# Fitting a minibinder to a cytoplasmic protein from Galdieria

A tyrosine on an exposed strand marked this site on the target, a cytoplasmic protein from Galdieria. Leucines and lysines lay nearby, and the starting design, a 65-residue minibinder with three helices, brought its first two helices against the tyrosine.

Target sequence, possibly one domain of the protein: MSQSDLILNIRLIKSFEYRNIKYLLLKNVSPSTTGKELKELIDNKIRSQPNLASFLNCAFDTIKVYTLSDQSFKDQSLVINFDHEDWIIGDSETLESKGVSNGAEISYFNMEQYQNFKKNPVTKW

Starting binder: GGEEEESEEFLEDLQSDFMQRNQGASEANRRKYREFRRLFVRALERGMTNEEIALEIIRFLRRRQ

Structure prediction before any mutation:
Amino acid sequence: MSQSDLILNIRLIKSFEYRNIKYLLLKNVSPSTTGKELKELIDNKIRSQPNLASFLNCAFDTIKVYTLSDQSFKDQSLVINFDHEDWIIGDSETLESKGVSNGAEISYFNMEQYQNFKKNPVTKW
Amino acid sequence: GGEEEESEEFLEDLQSDFMQRNQGASEANRRKYREFRRLFVRALERGMTNEEIALEIIRFLRRRQ
């Protein structure tokens, strides 16, 4: 079918304060994929890699665009952007509806940890 | 396949290692990240294999040392 499948760079953020980020590639992702479906794809990839077992206990629940492409990289933080709260992808929202294109970086994290870090964005060792 | 999956994991590990070694709020680290991302995105857009991309990343890292 005519829609181009996406290659996405997923940022698993285990810890904001310690900047514990693991990058994963997802290939052949439909632009019509929803936030819920994307979480399932990511969770399946994590389960398929034994070296990622510790990421299964992180209670990841939220996806947020980090960059849409090389051209859209304006965020000054290497952990997460606090701007663009509209870049959080809801469970029923499609990737294309959020402007996600090939090569986008998308963060996957726990919302409570995100909110706590946002209140006091001081990184630790 | 299995061979592609293993090379994909190696590529993901290289990217994660780069981020870990270059974490920090400095402008220099942000510049390194942007250059890395530009290389990575371009390689994906050109349809390079995971192994080819990993080699490009290794070359990038060598030049920055």

All structures and outcomes here were computed, so the effects are plausible predictions that no measurement has confirmed. Each variant was made from the incumbent, the best design up to that point, and compared with it. Mutations always refer to the binder.

## Variant 1

L11→T + E12→D was predicted to weaken binding, and no reliable pose emerged. In helix 1, L11 had only grazed target L25, but E12 had lain against target Y23, L24 and L25, hydrogen-bonded to the L25 backbone and formed a salt bridge with target K45. Aspartate keeps the charge with less reach, a possible cause, though threonine also suits helices poorly.

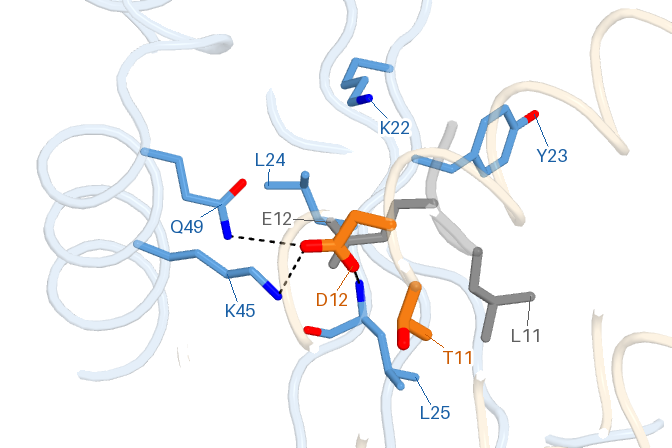
L11→T + E12→D near target Y23, L24, L25 and K45, with old side chains gray, new ones orange and target residues blue. The close-ups each come from a single predicted structure, whose polar contacts are dashed; some don't hold up in repeat predictions, and the text doesn't count them.

## Variant 2

Q23→M + V41→M was expected to enhance affinity and became the incumbent. In the binder's loop, M23 stayed against target R19, hydrogen-bonding through its own backbone, and added target L78. In helix 2, V41 had just brushed target G103, whereas M41 packed against it and target T67 and S69. Binder Q20 also gained a hydrogen bond to the target R19 backbone. Long, flexible nonpolar chains probably filled space better at one or both positions.

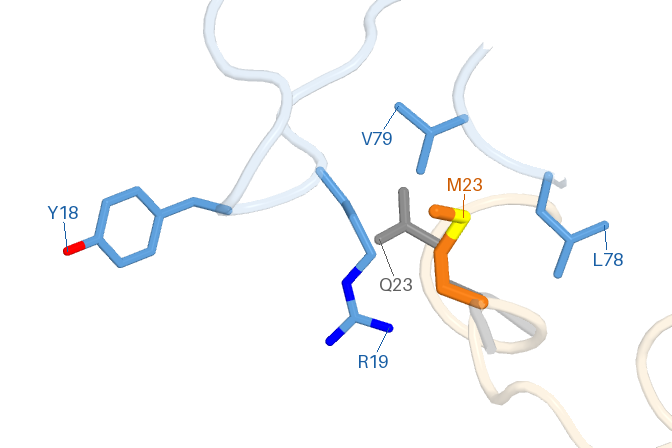
Q23→M beside target Y18, R19, L78 and V79.

## Variant 3

With E9→R, predicted affinity rose, and the mutation was kept. This helix 1 position gave up a hydrogen bond to target N51 for faint contact with target Q49 and N51, so the contacts did not explain the gain.

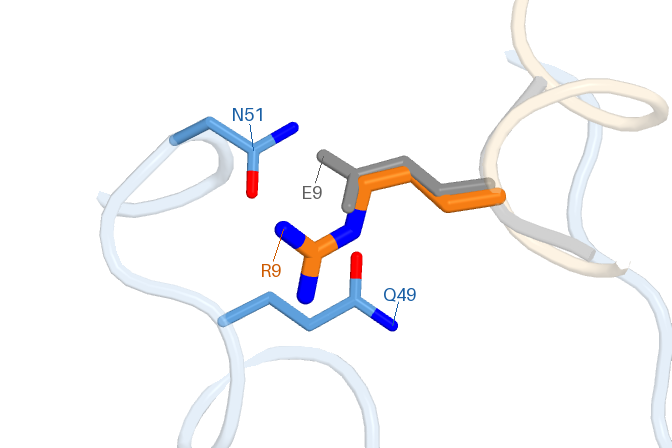
E9→R beside target Q49 and N51.

## Variant 4

Q15→F + Q20→M + R37→L + L39→A was predicted to be severely damaging. The pose shifted. In helix 1, F15 and M20 made nonpolar contacts around target Y23 but forfeited hydrogen bonds to target N9 and the R19 backbone, respectively. In helix 2, L37 rested on target D70, losing arginine's salt bridge to target E105 and its contacts with target Y66, T67 and F73. Position 39 had no stable contact either way. Trading polar links for less directional packing may have dislodged the binder.

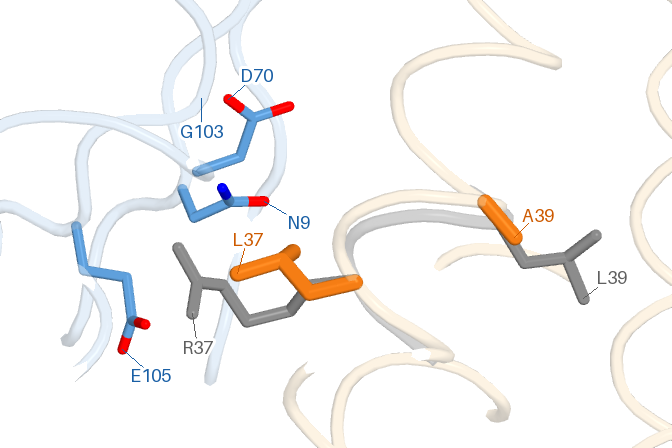
R37→L + L39→A near target N9, D70 and E105, with the old binder laid onto the new pose.

## Variant 5

A25→P + R37→T + F40→L + R64→N was predicted to be advantageous and was carried forward. In helix 2, T37 merely packed against target E105, while L40 grazed target L25 where phenylalanine had pressed on target N9 and L25. Binder M41 left target T67, S69 and F73, but binder Y33 gained packing on target Y23 and Y66 and a hydrogen bond to E105. Smaller neighbours may have let Y33 settle, and R37's salt bridge was evidently dispensable. Positions 25 (loop) and 64 (helix 3) made no lasting target contact.

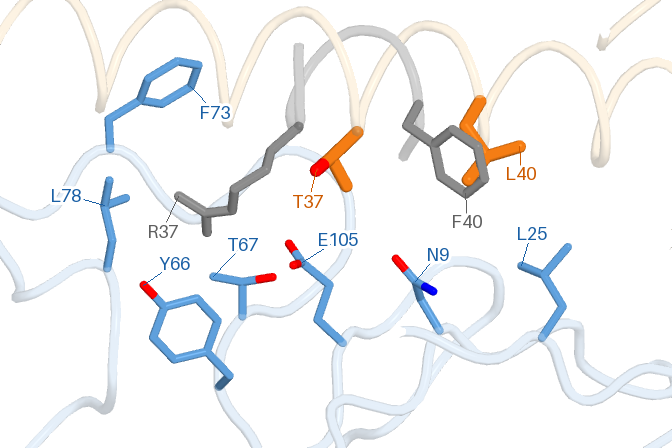
R37→T + F40→L among target N9, L25, Y66, F73 and E105.

## Variant 6

Predicted affinity fell steeply with S16→G + N29→L + M41→L + E45→R. No dependable pose remained. In helix 1, S16 had touched target K22 and hydrogen-bonded to the target Y23 backbone. In helix 2, N29 had skimmed target L78, M41 had covered target I7, N9 and G103, and E45 had met target N102. Glycine lacks serine's hydroxyl and loosens helices, making it a plausible but unproven culprit.

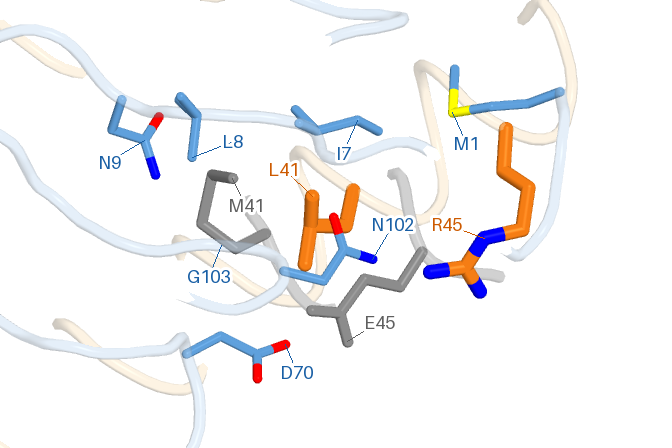
M41→L + E45→R near target I7, N9, N102 and G103.

## Variant 7

A28→E + E45→R + L61→I was predicted to strengthen binding and gave the new incumbent. R45 packed on target N102 just as glutamate had, while positions 28 (helix 2) and 61 (helix 3) had no persistent target contact. The contacts left the gain unexplained, though it suggested that E45→R alone had not caused variant 6's decline.

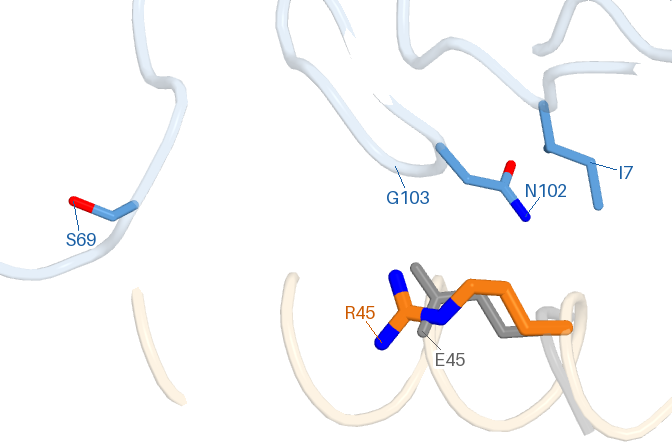
E45→R near target I7, S69, N102 and G103.

## Variant 8

R9→L + S16→I was expected to reduce affinity sharply, and its pose was uncertain. R9 had leaned on target Q49, and S16 had hydrogen-bonded to the target Y23 backbone. Isoleucine's branched side chain cannot make that bond and might crowd the strand. As in variant 6, losing serine accompanied a large drop, although other changes came with it.

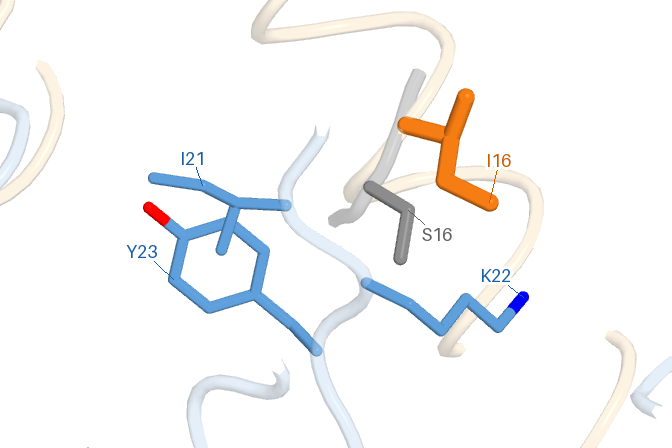
S16→I beside target I21, K22 and Y23, with the variant laid onto the earlier design's pose.

## Variant 9

R9→E was predicted to be tolerated, with no clear change, so R9 stayed. Glutamate packed on target Q49 as arginine had, although binder N50 lost its hydrogen bond to target K27. Since this reversed variant 3 at no evident cost, any preference for arginine seemed to depend on the rest of the design.

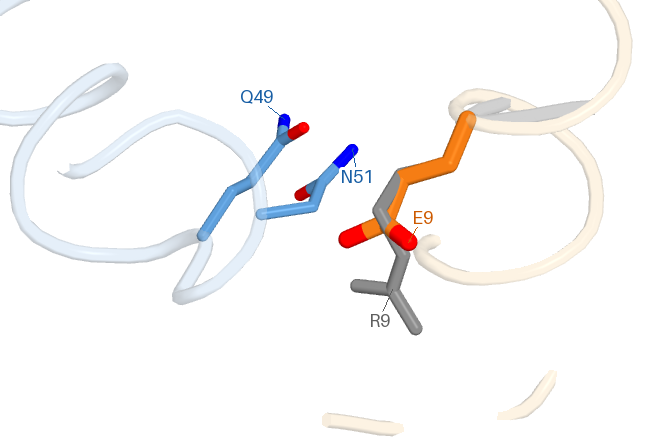
R9→E beside target Q49 and N51.

## Variant 10

L40→F lowered predicted affinity. The ring packed more fully on target L25, and binder Y33 gained a hydrogen bond to target Y23. However, binder E12 lost its packing on L25, and binder R38 its salt bridge to target D70. Extra bulk probably displaced these neighbours, suggesting that F40→L had contributed to variant 5's gain.

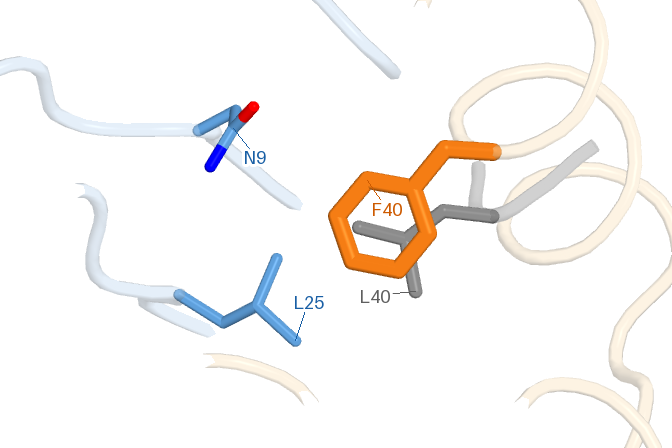
L40→F beside target N9 and L25.

## Variant 11

Q15→R + R45→K left predicted affinity essentially unchanged and was not adopted. R15 preserved glutamine's hydrogen bond to target N9 and packing on target Y23, and also lay against N9, while K45 barely reached target N102. Binder E12 and T37 lost packing on target L25 and E105, respectively. Another long hydrogen-bond donor apparently served at position 15.

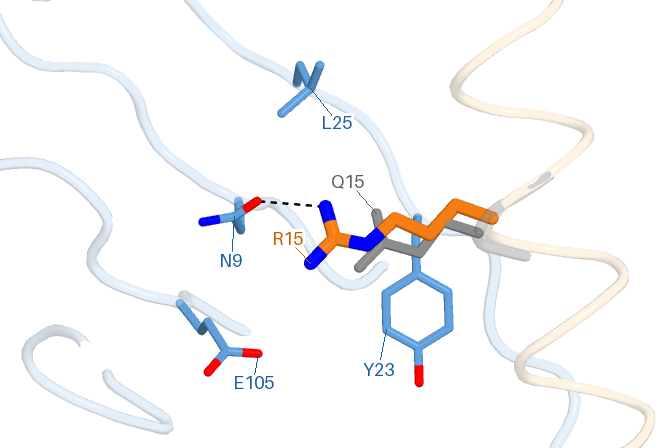
Q15→R near target N9, Y23, L25 and E105.

## Variant 12

Y33→E + R34→I + L44→D + R45→A was predicted to weaken binding greatly. These helix 2 mutations left no credible pose. Y33 had nestled among target Y23, Y66, F73 and L78 and hydrogen-bonded to target R11 and E105. R34 had contacted target F73, L44 target I7 and L25, and R45 target N102. Putting carboxylates into nonpolar patches, one beside acidic E105, was probably costly, though no mutation was isolated.

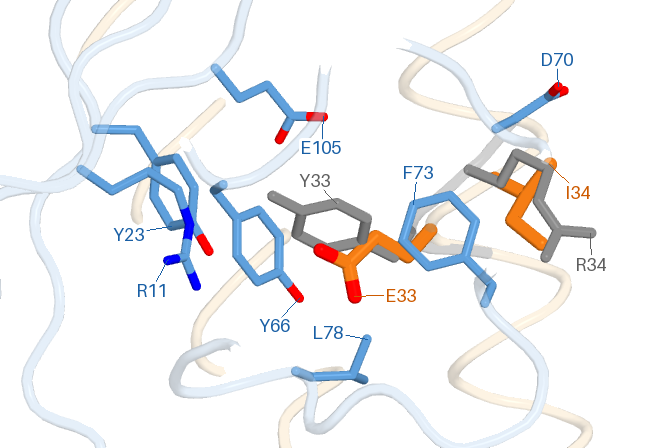
Y33→E + R34→I near target R11, Y23, Y66, F73, L78 and E105, with the variant laid onto the earlier design's pose.

## Variant 13

E4→W + T37→Q was expected to reduce affinity. In helix 1, W4 rested on target K27, which glutamate had hardly touched. Q37 stayed against target E105 and added a hydrogen bond to target N9. Binder M23 gained target I21, but binder M41 left target I7. That loss may have mattered, though the contacts offered no clear explanation.

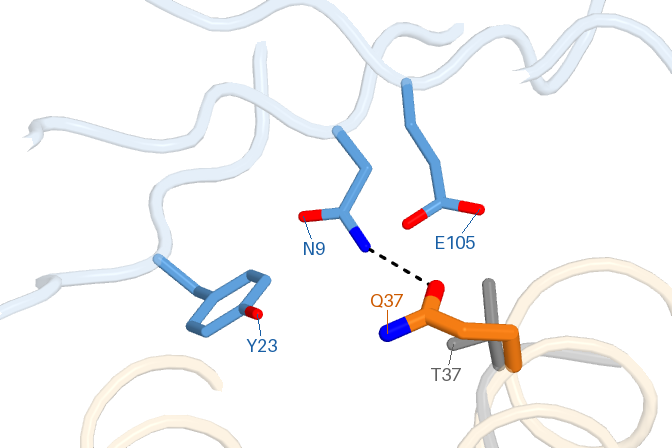
T37→Q near target N9, Y23 and E105.

## Variant 14

E8→Q was predicted to be neutral, and the incumbent stood. In helix 1, glutamate's salt bridges to target K27 and K45 gave way to packing on target L25 and a hydrogen bond to its backbone. The new contacts seemingly offset the lost charge pairing.

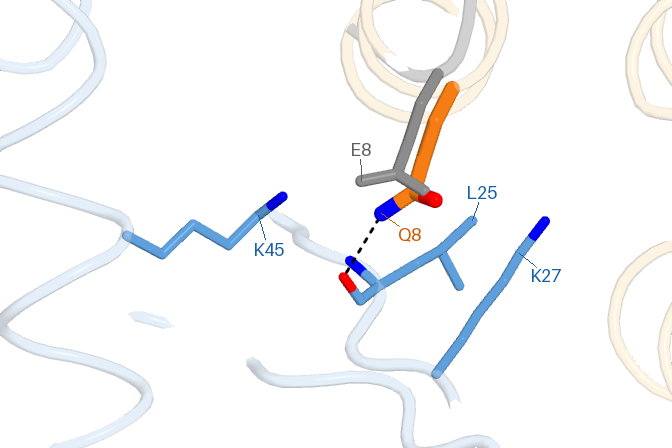
E8→Q among target L25, K27 and K45.

## Variant 15

With R30→W, predicted affinity fell. From helix 2, arginine had lain along target D75 and hydrogen-bonded to the target Q76 backbone. Tryptophan packed on target L78 instead, while binder R34 gained a salt bridge to target E105. This polar stretch of target loop probably suited a flexible, positively charged donor better than a rigid ring.

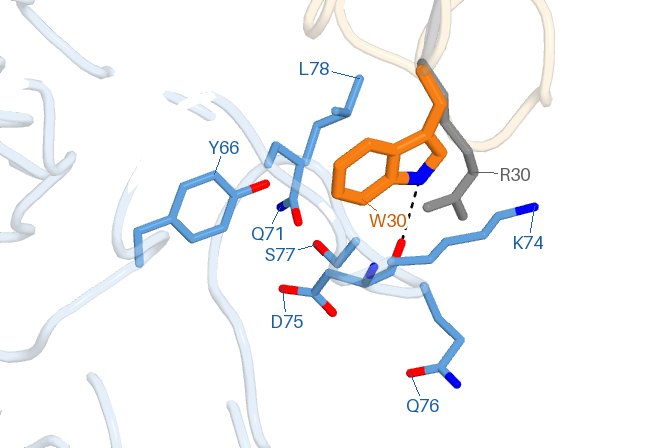
R30→W beside target D75, Q76 and L78.

## Variant 16

N50→W was predicted to be damaging. In helix 3, a hydrogen bond to target K27 was replaced by packing on target I7, L25 and K27. Binder E4, L11 and Y33 gained interactions, but Y33 lost packing on target Y23, R38 its salt bridge to target D70, and M41 its contact with target I7. The large ring seemed to earn its place at its neighbours' expense.

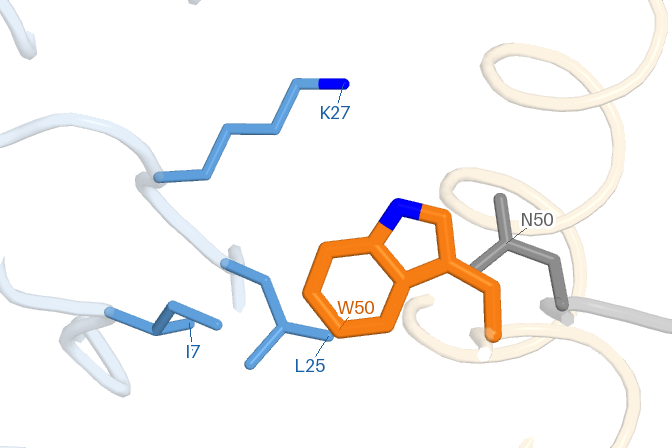
N50→W beside target I7, L25 and K27.

## Variant 17

E4→D + Q20→F + R30→Y was expected to reduce affinity drastically, and no trustworthy pose resulted. E4 had only brushed target K27, but Q20 and R30 had hydrogen-bonded to the backbone of target R19 and Q76, respectively. Aromatic rings probably failed to replace those links, consistent with variant 15.

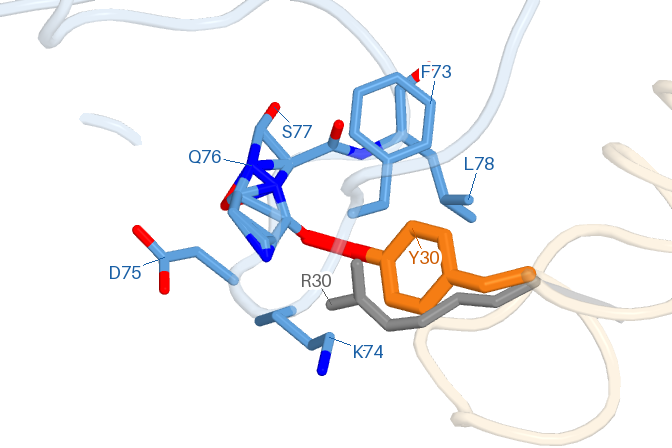
R30→Y near target F73, D75, Q76 and L78.

## Variant 18

E12→N + M23→E + R34→K + L40→I was predicted to be highly damaging. N12 still hydrogen-bonded to the target L25 backbone but lost its L25 packing and the salt bridge to target K45. E23 left target L78 and only skimmed target Y18, R19 and W125. K34 loosened from target F73, and I40 grazed only target N9. Binder D13 gained a hydrogen bond to target N51, but binder Y33 left F73 and binder R38 lost target D70. Several losses probably added up.

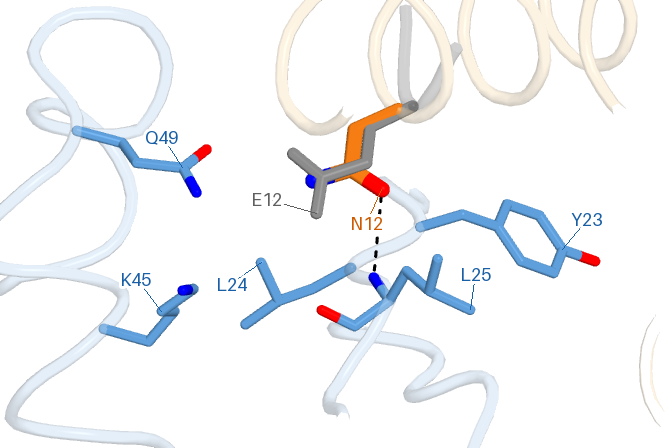
E12→N near target Y23, L24, L25 and K45.

## The final design

Variant 7 was the overall best, with a confidently modelled interface and far stronger predicted binding than the start. It carried E9→R + Q23→M + A25→P + A28→E + R37→T + F40→L + V41→M + E45→R + L61→I + R64→N.

Final binder: GGEEEESERFLEDLQSDFMQRNMGPSEENRRKYREFTRLLMRALRRGMTNEEIALEIIRFIRRNQ

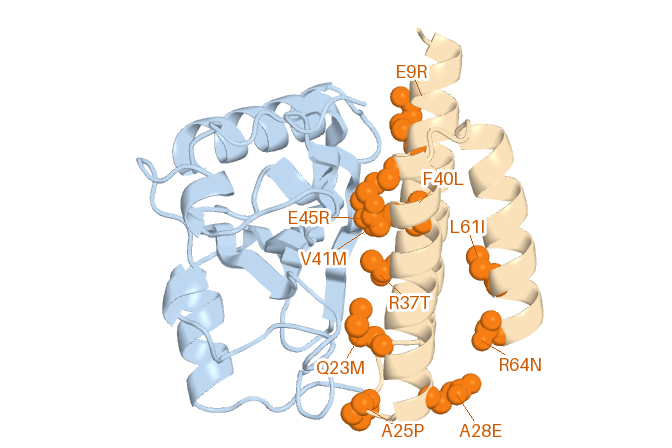
The final complex, with the target pale blue, the binder pale orange and side chains that differ from the start as orange spheres.

## What the target wants

Along the target strand bearing Y23 and L25, the predictions favored polar side chains of suitable reach on binder helix 1: glutamate at 12, small hydroxyl-bearing serine at 16, a long donor at 15 and glutamine at 20. In helix 2, they favored Y33, pairing an aromatic ring with hydrogen bonding, and nonpolar M41 and L44 over target I7. Methionine suited loop position 23, near target L78. These preferences came from grouped mutations and remain tentative.

Single mutations gave firmer support to arginine at 30, leucine at 40 and asparagine at 50, while charge at 8 and 9 appeared negotiable. The predictions argued against large aromatics at 30, 40 and 50 and, less certainly, against shortening E12, replacing S16 or putting acids at 23, 33 and 44. Added packing was often no advantage when it disturbed neighbouring contacts.